# Tuning a nanobody against methylated-DNA--protein-cysteine methyltransferase

The target is methylated-DNA--protein-cysteine methyltransferase from Thermoprotei.

Target sequence: MDEEILYDVLEFIPMGYVTTYKALGKFLGINQRKVAYLLKNNKNPIIVPCHRVVMSNGELGGYTPYGKNFKKSLLESEGVKIVNGKVDKKCIIEDLSLLEKFY

Starting nanobody, numbered sequentially along the chain: QVQLVESGGGLVQAGGSLRLSCAASGRNLILFEVGWYRQAPGKQRELVAAITIFGGTEYGDFVKGRFTISRGNAKNTVYLQMNSLSVEDTAVYYCAATRMGKRRGRGVGPEDFDYWGQGTQVTVSS

The two are predicted to dock like this:
Amino acid sequence: MDEEILYDVLEFIPMGYVTTYKALGKFLGINQRKVAYLLKNNKNPIIVPCHRVVMSNGELGGYTPYGKNFKKSLLESEGVKIVNGKVDKKCIIEDLSLLEKFY
Amino acid sequence: QVQLVESGGGLVQAGGSLRLSCAASGRNLILFEVGWYRQAPGKQRELVAAITIFGGTEYGDFVKGRFTISRGNAKNTVYLQMNSLSVEDTAVYYCAATRMGKRRGRGVGPEDFDYWGQGTQVTVSS
């Protein structure tokens, strides 16, 4: 149930942007470690863009099974700016309420 | 297959307040746009307030800042806080919901919502 909702919410994160484990946790009413657990179990990374979820400080974190370097390349191909292993703050949606402007 | 349950209606004196609640039966409304509509006898159903899944709100012109729509912490309940009530607010209040991404037109007309509650009576006495 939480897993299905989480995956549906990720489809609202536009290309060129990322959100954080913290922002998703706040939106769903669950702790950010549970968000990370549910994203690690994502069986459909082609459709569900879990690569668009990073740490609050902008660090990429992991990307199972493809690895951090692939996650970085994928994000950069989408227009996300990454400097010294951290996503530029302008690309980070820190609160899901900010998604309202894209509708 | 979504059943909406309203609560919190009743009788109140003019100038008073009520808080209406809307919940899906056994489900949450986290990915649903939710609206409150009202209908007085002999009148058309009209928008009171609507809220998107990311928190955007819209209000009917007659609300004039007196009412506030919000979601509960778990986002499984949507509230309508009604303040400064007058006799003209007397109506049956309906909760309506639609899954985000199923909008068929612009705006928040009744035709944009797939699911409706049974309604709760609000009666404002002078």

All structures and binding outcomes here are computational predictions, and none has been measured.

## The hydrophobic patch and its acidic neighbours

The first mutant, I30L+G56F, scores far below the starting design, which remains the running best. Binder I30, in CDR1, originally rests against the target's hydrophobic I5, F27 and L28, while G56, in CDR2, grazes target E100. The mutant cannot be placed reliably on the target, so its contacts cannot tell us whether the reshaped side chain or the added ring is responsible.

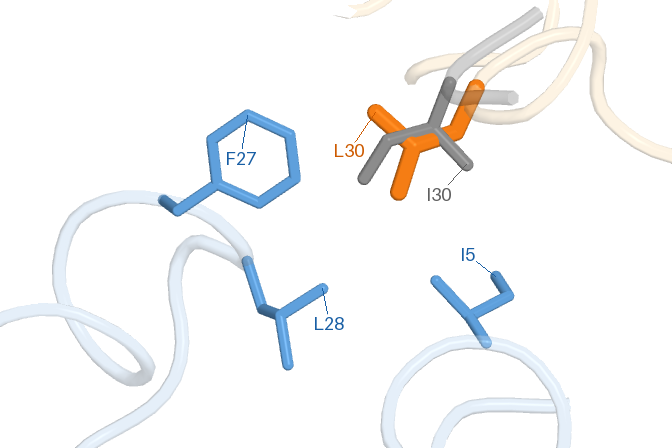
I30L near target I5, F27 and L28, with the old side chain gray, the new one orange and target residues blue. Dashes in these pictures mark polar contacts in a single prediction; the text goes by what most predictions agree on, which may be fewer bonds.

T52S+K102P ranks higher and becomes the running best. In CDR2, serine keeps threonine's hydrogen bond to target E100. In CDR3, proline replaces a lysine that has no stable contact and settles against target E11, F12 and Y103, while binder M100 eases away from F12. A compact, nonpolar ring plausibly suits these aromatic neighbours, although the two mutations are not tested separately.

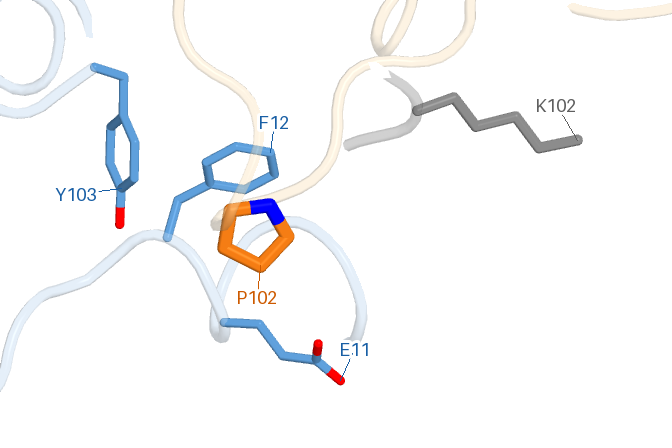
K102P near target E11, F12 and Y103, with the old binder laid onto the new pose.

With R106Y, predicted affinity decreases. The CDR3 arginine forms a salt bridge with target E100 and lies against target Y103, whereas tyrosine only brushes Y103. A long, positive side chain seems to suit this spot because it can serve both an acidic and an aromatic partner.

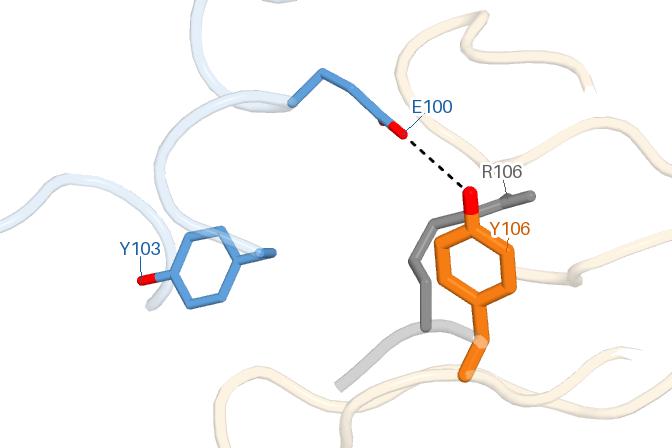
R106Y beside target E100 and Y103.

G56H+R99S+R106P comes out far behind in the prediction. Histidine gains a hydrogen bond to target E100, but CDR3 gives up the salt bridges from R99 to target D8 and from R106 to E100. Binder F54 and P102 also lose some packing. The new bond apparently cannot repay these losses.

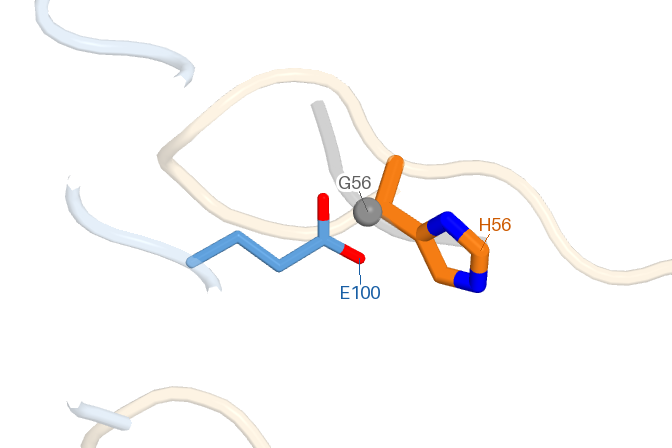
G56H beside target E100.

## The loops around target F12 and F27

I53L+P102K ranks far lower than the running best. Binder I53, in CDR2, and P102 both lean on target F12 before the change, and afterwards no dependable binding arrangement emerges. Disturbing both partners of that aromatic ring may be too much.

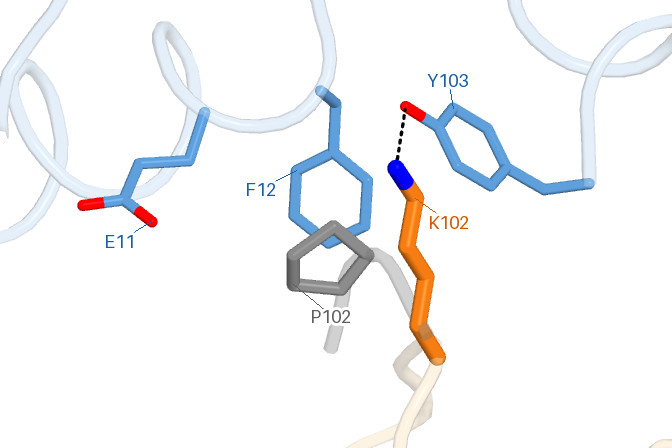
P102K with target E11, F12 and Y103.

Predicted affinity decreases sharply for I30F+L31Y+G56R. In the running best, binder L31 sits against target I5, D8 and V9, next to the patch that I30 covers. Larger side chains could crowd this fit or the space at position 56, but the mutant's placement is too uncertain to check.

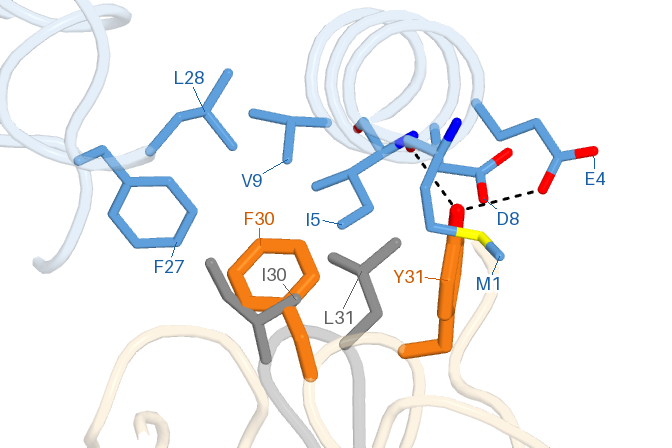
L31Y and I30F among target M1, E4, I5, D8, V9, F27 and L28.

G101T comes out ahead in the prediction and is carried forward. Glycine and threonine at this CDR3 position both only graze target F12, so contacts do not explain the gain. One possibility is that threonine, with less backbone freedom, steadies the loop beside P102.

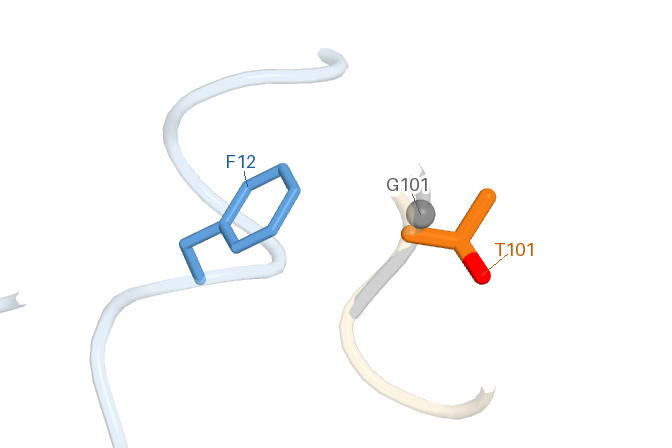
G101T near target F12.

I30P+S52L scores far below this new running best. Proline retains only a faint touch on target F27 where isoleucine covers the hydrophobic patch. Leucine cannot make serine's side-chain hydrogen bond to target E100, and the salt bridge from binder R106 disappears too. Either mutation could contribute.

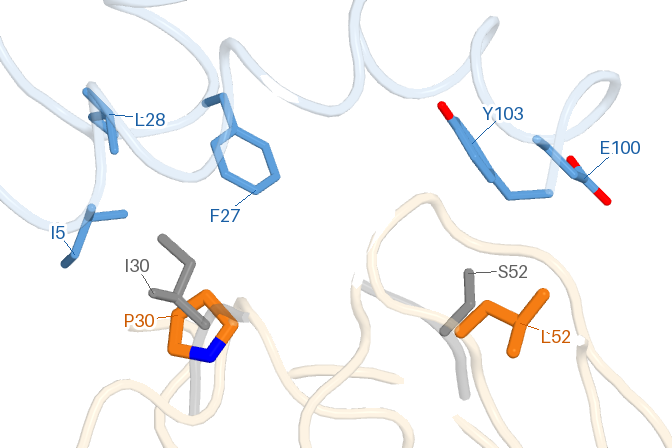
I30P and S52L with target I5, F27, L28, E100 and Y103.

S52G ranks about level with the running best, so serine stays. Target E100 loses both its hydrogen bond from position 52 and its salt bridge from R106. Meanwhile, binder M100 and R106 take over from P102 against target Y103, which may compensate. These polar contacts therefore look dispensable in some settings, and their loss alone probably does not explain the previous mutant.

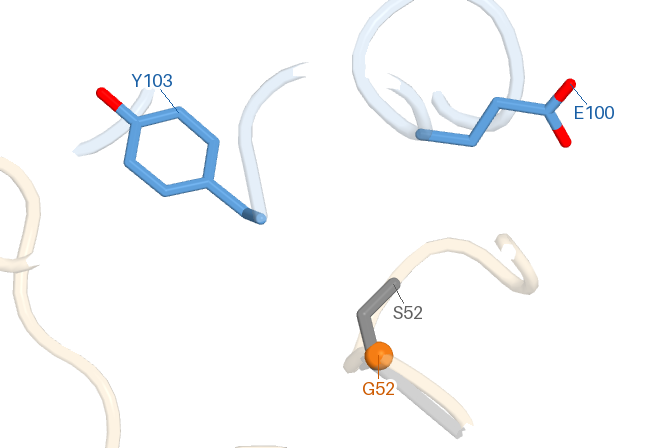
S52G near target E100 and Y103.

N28M+I53D+F54R falls far behind in the prediction. Binder N28 hardly reaches target I5, but I53 contacts target F12, and F54 nestles among target F12, F27, L96, L99, E100 and Y103. The mutant has no trustworthy modelled position. A likely reason is the cost of stripping water from charged side chains to bury them against a mostly nonpolar surface.

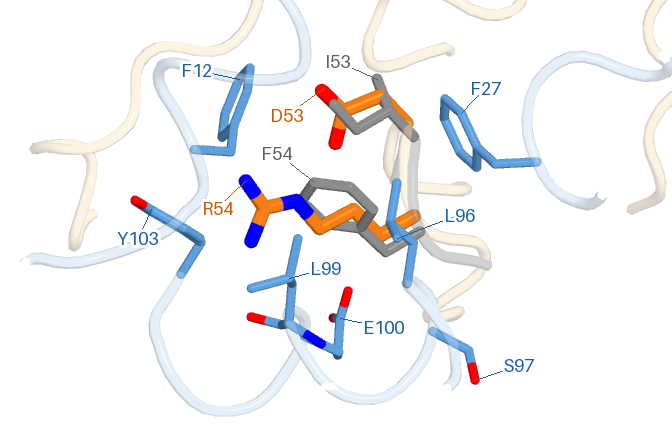
F54R and I53D, laid onto the earlier design's pose, with target F12, F27, L96, S97, L99, E100 and Y103.

P110I leaves predicted affinity essentially unchanged and is not kept. Neither residue at this CDR3 position makes lasting contact with the target, which fits the neutral result.

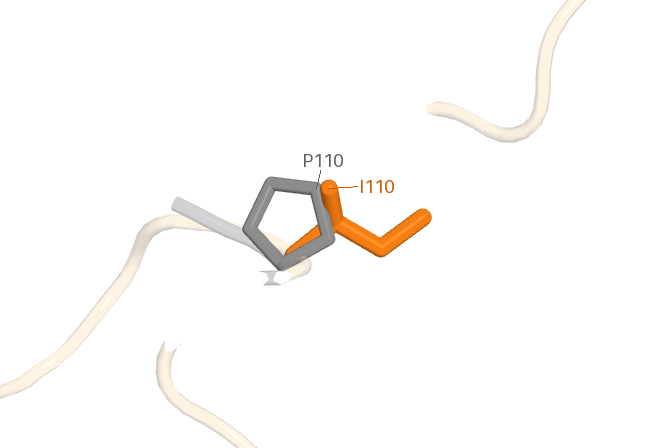
P110I, with no target residue close enough to draw.

I53L+T101G ranks far lower. Leucine still meets target F12, position 101 still skims it, and framework residue K75 gains contact with target F27, so the contacts offer little explanation. Undoing G101T presumably costs something, but the size of the drop suggests that isoleucine's shape at position 53 matters as well.

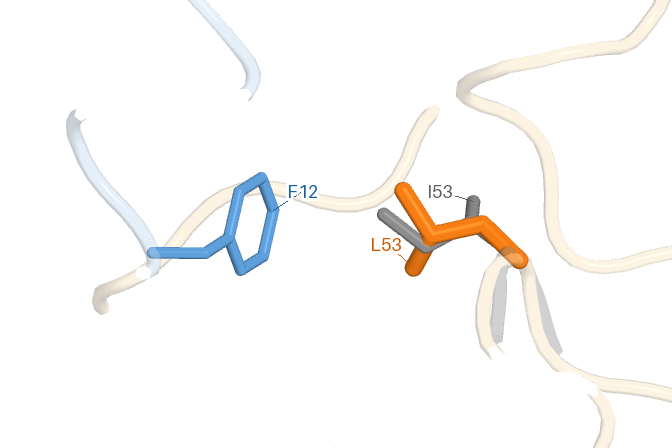
I53L beside target F12.

I53V+P102K scores below the running best. The shorter valine contacts target F27 instead of F12, and lysine keeps target E11 while letting go of F12 and Y103. Binder M100 replaces F54 against Y103. As with I53L+P102K, poorer coverage of F12 is a reasonable suspect, though the blame cannot be divided.

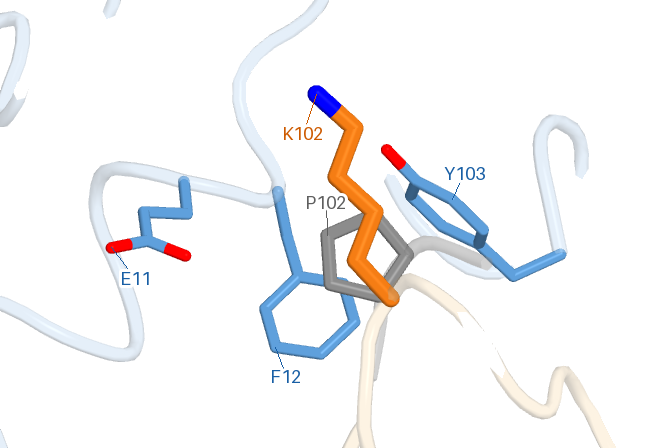
P102K beside target E11, F12 and Y103.

## The rim of the interface and beyond

M100Q scores about the same as the running best and is set aside. Methionine and glutamine each make only glancing contact with target F12 and Y103, which may be why this CDR3 position tolerates a polar residue. Binder F54 loses its packing against Y103 at no evident cost.

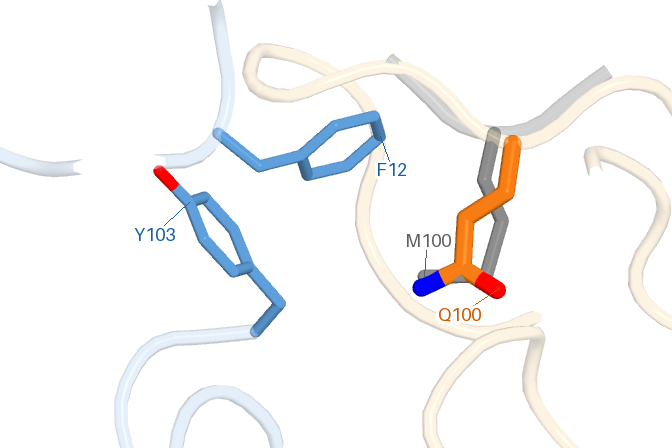
M100Q near target F12 and Y103.

For G56D, predicted affinity decreases. Where glycine leaves room, aspartate presses a negative charge against target E100, which loses its bonds to binder S52 and R106. Repulsion is a likely cause. Crowding may also matter, since phenylalanine, histidine and arginine here all appear in losing mutants, though always alongside other mutations.

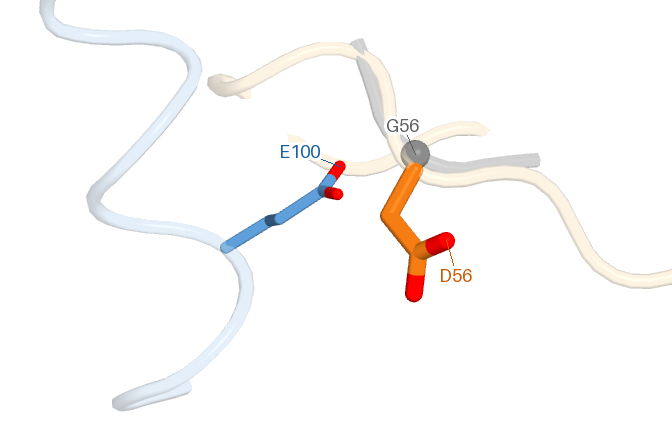
G56D beside target E100.

N28Q comes out roughly even in the prediction and is not adopted. The longer CDR1 side chain rests more fully on target I5, while binder F54 slips off target Y103. An added contact at the edge need not improve the whole interface.

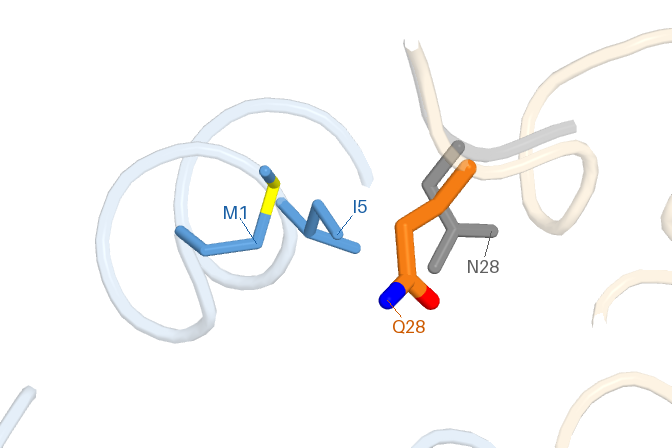
N28Q near target M1 and I5.

T98L+R103K+G107S scores above the running best and replaces it. None of these CDR3 positions holds a steady target contact before or after, so the gain has no direct explanation at the interface. A change in the loop's preferred shape is possible, but no single mutation can take the credit.

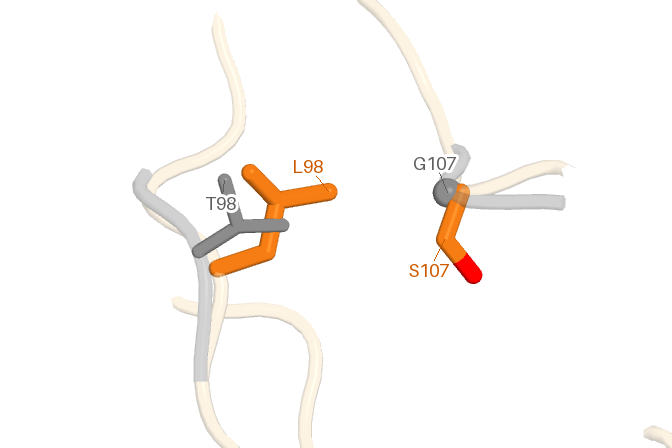
T98L and G107S, with no target residue close enough to draw.

## The whole interface

The best design overall carries T52S+T98L+G101T+K102P+R103K+G107S. It ranks far higher than the start, and its interface is predicted with confidence.

Final sequence: QVQLVESGGGLVQAGGSLRLSCAASGRNLILFEVGWYRQAPGKQRELVAAISIFGGTEYGDFVKGRFTISRGNAKNTVYLQMNSLSVEDTAVYYCAALRMTPKRGRSVGPEDFDYWGQGTQVTVSS

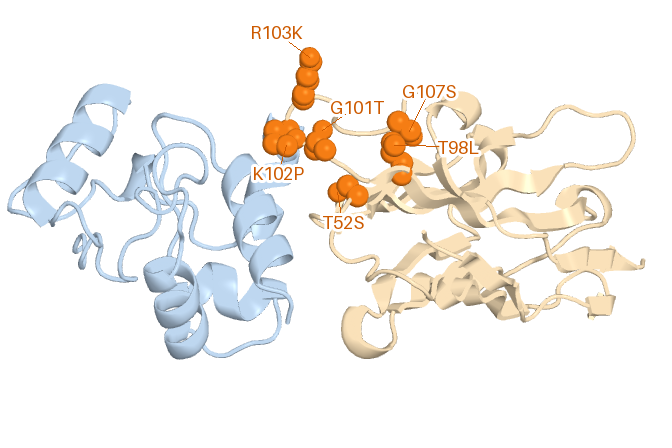
The final complex, with the target pale blue, the binder pale orange and side chains that differ from the start as orange spheres.

The predictions favor a closely fitted hydrophobic centre. Binder I30 and L31 supply aliphatic side chains to the surface formed by target I5, V9, F27 and L28. Around target F12, the preferred set is a branched I53, an aromatic F54 that also reaches target L96 and L99, and a compact P102 that also meets target Y103.

Around that centre, they favor complementary partners for the target's acids: binder R99 for D8 and R106 for E100. Target E100 also takes hydrogen bonds from the backbone of G56 and from S52, although glycine serves about as well at 52. Threonine is preferred to glycine at binder position 101, while positions 28, 100 and 110 tolerate the substitutions tried.

The predictions argue against a negative charge at binder position 56 and against trading R106 for tyrosine. From combined mutations, and so less certainly, they also discourage bulk at 56, charges at 53 and 54, removal of R99, and reshaping of I30, L31 or I53, even by a swap as mild as isoleucine to leucine.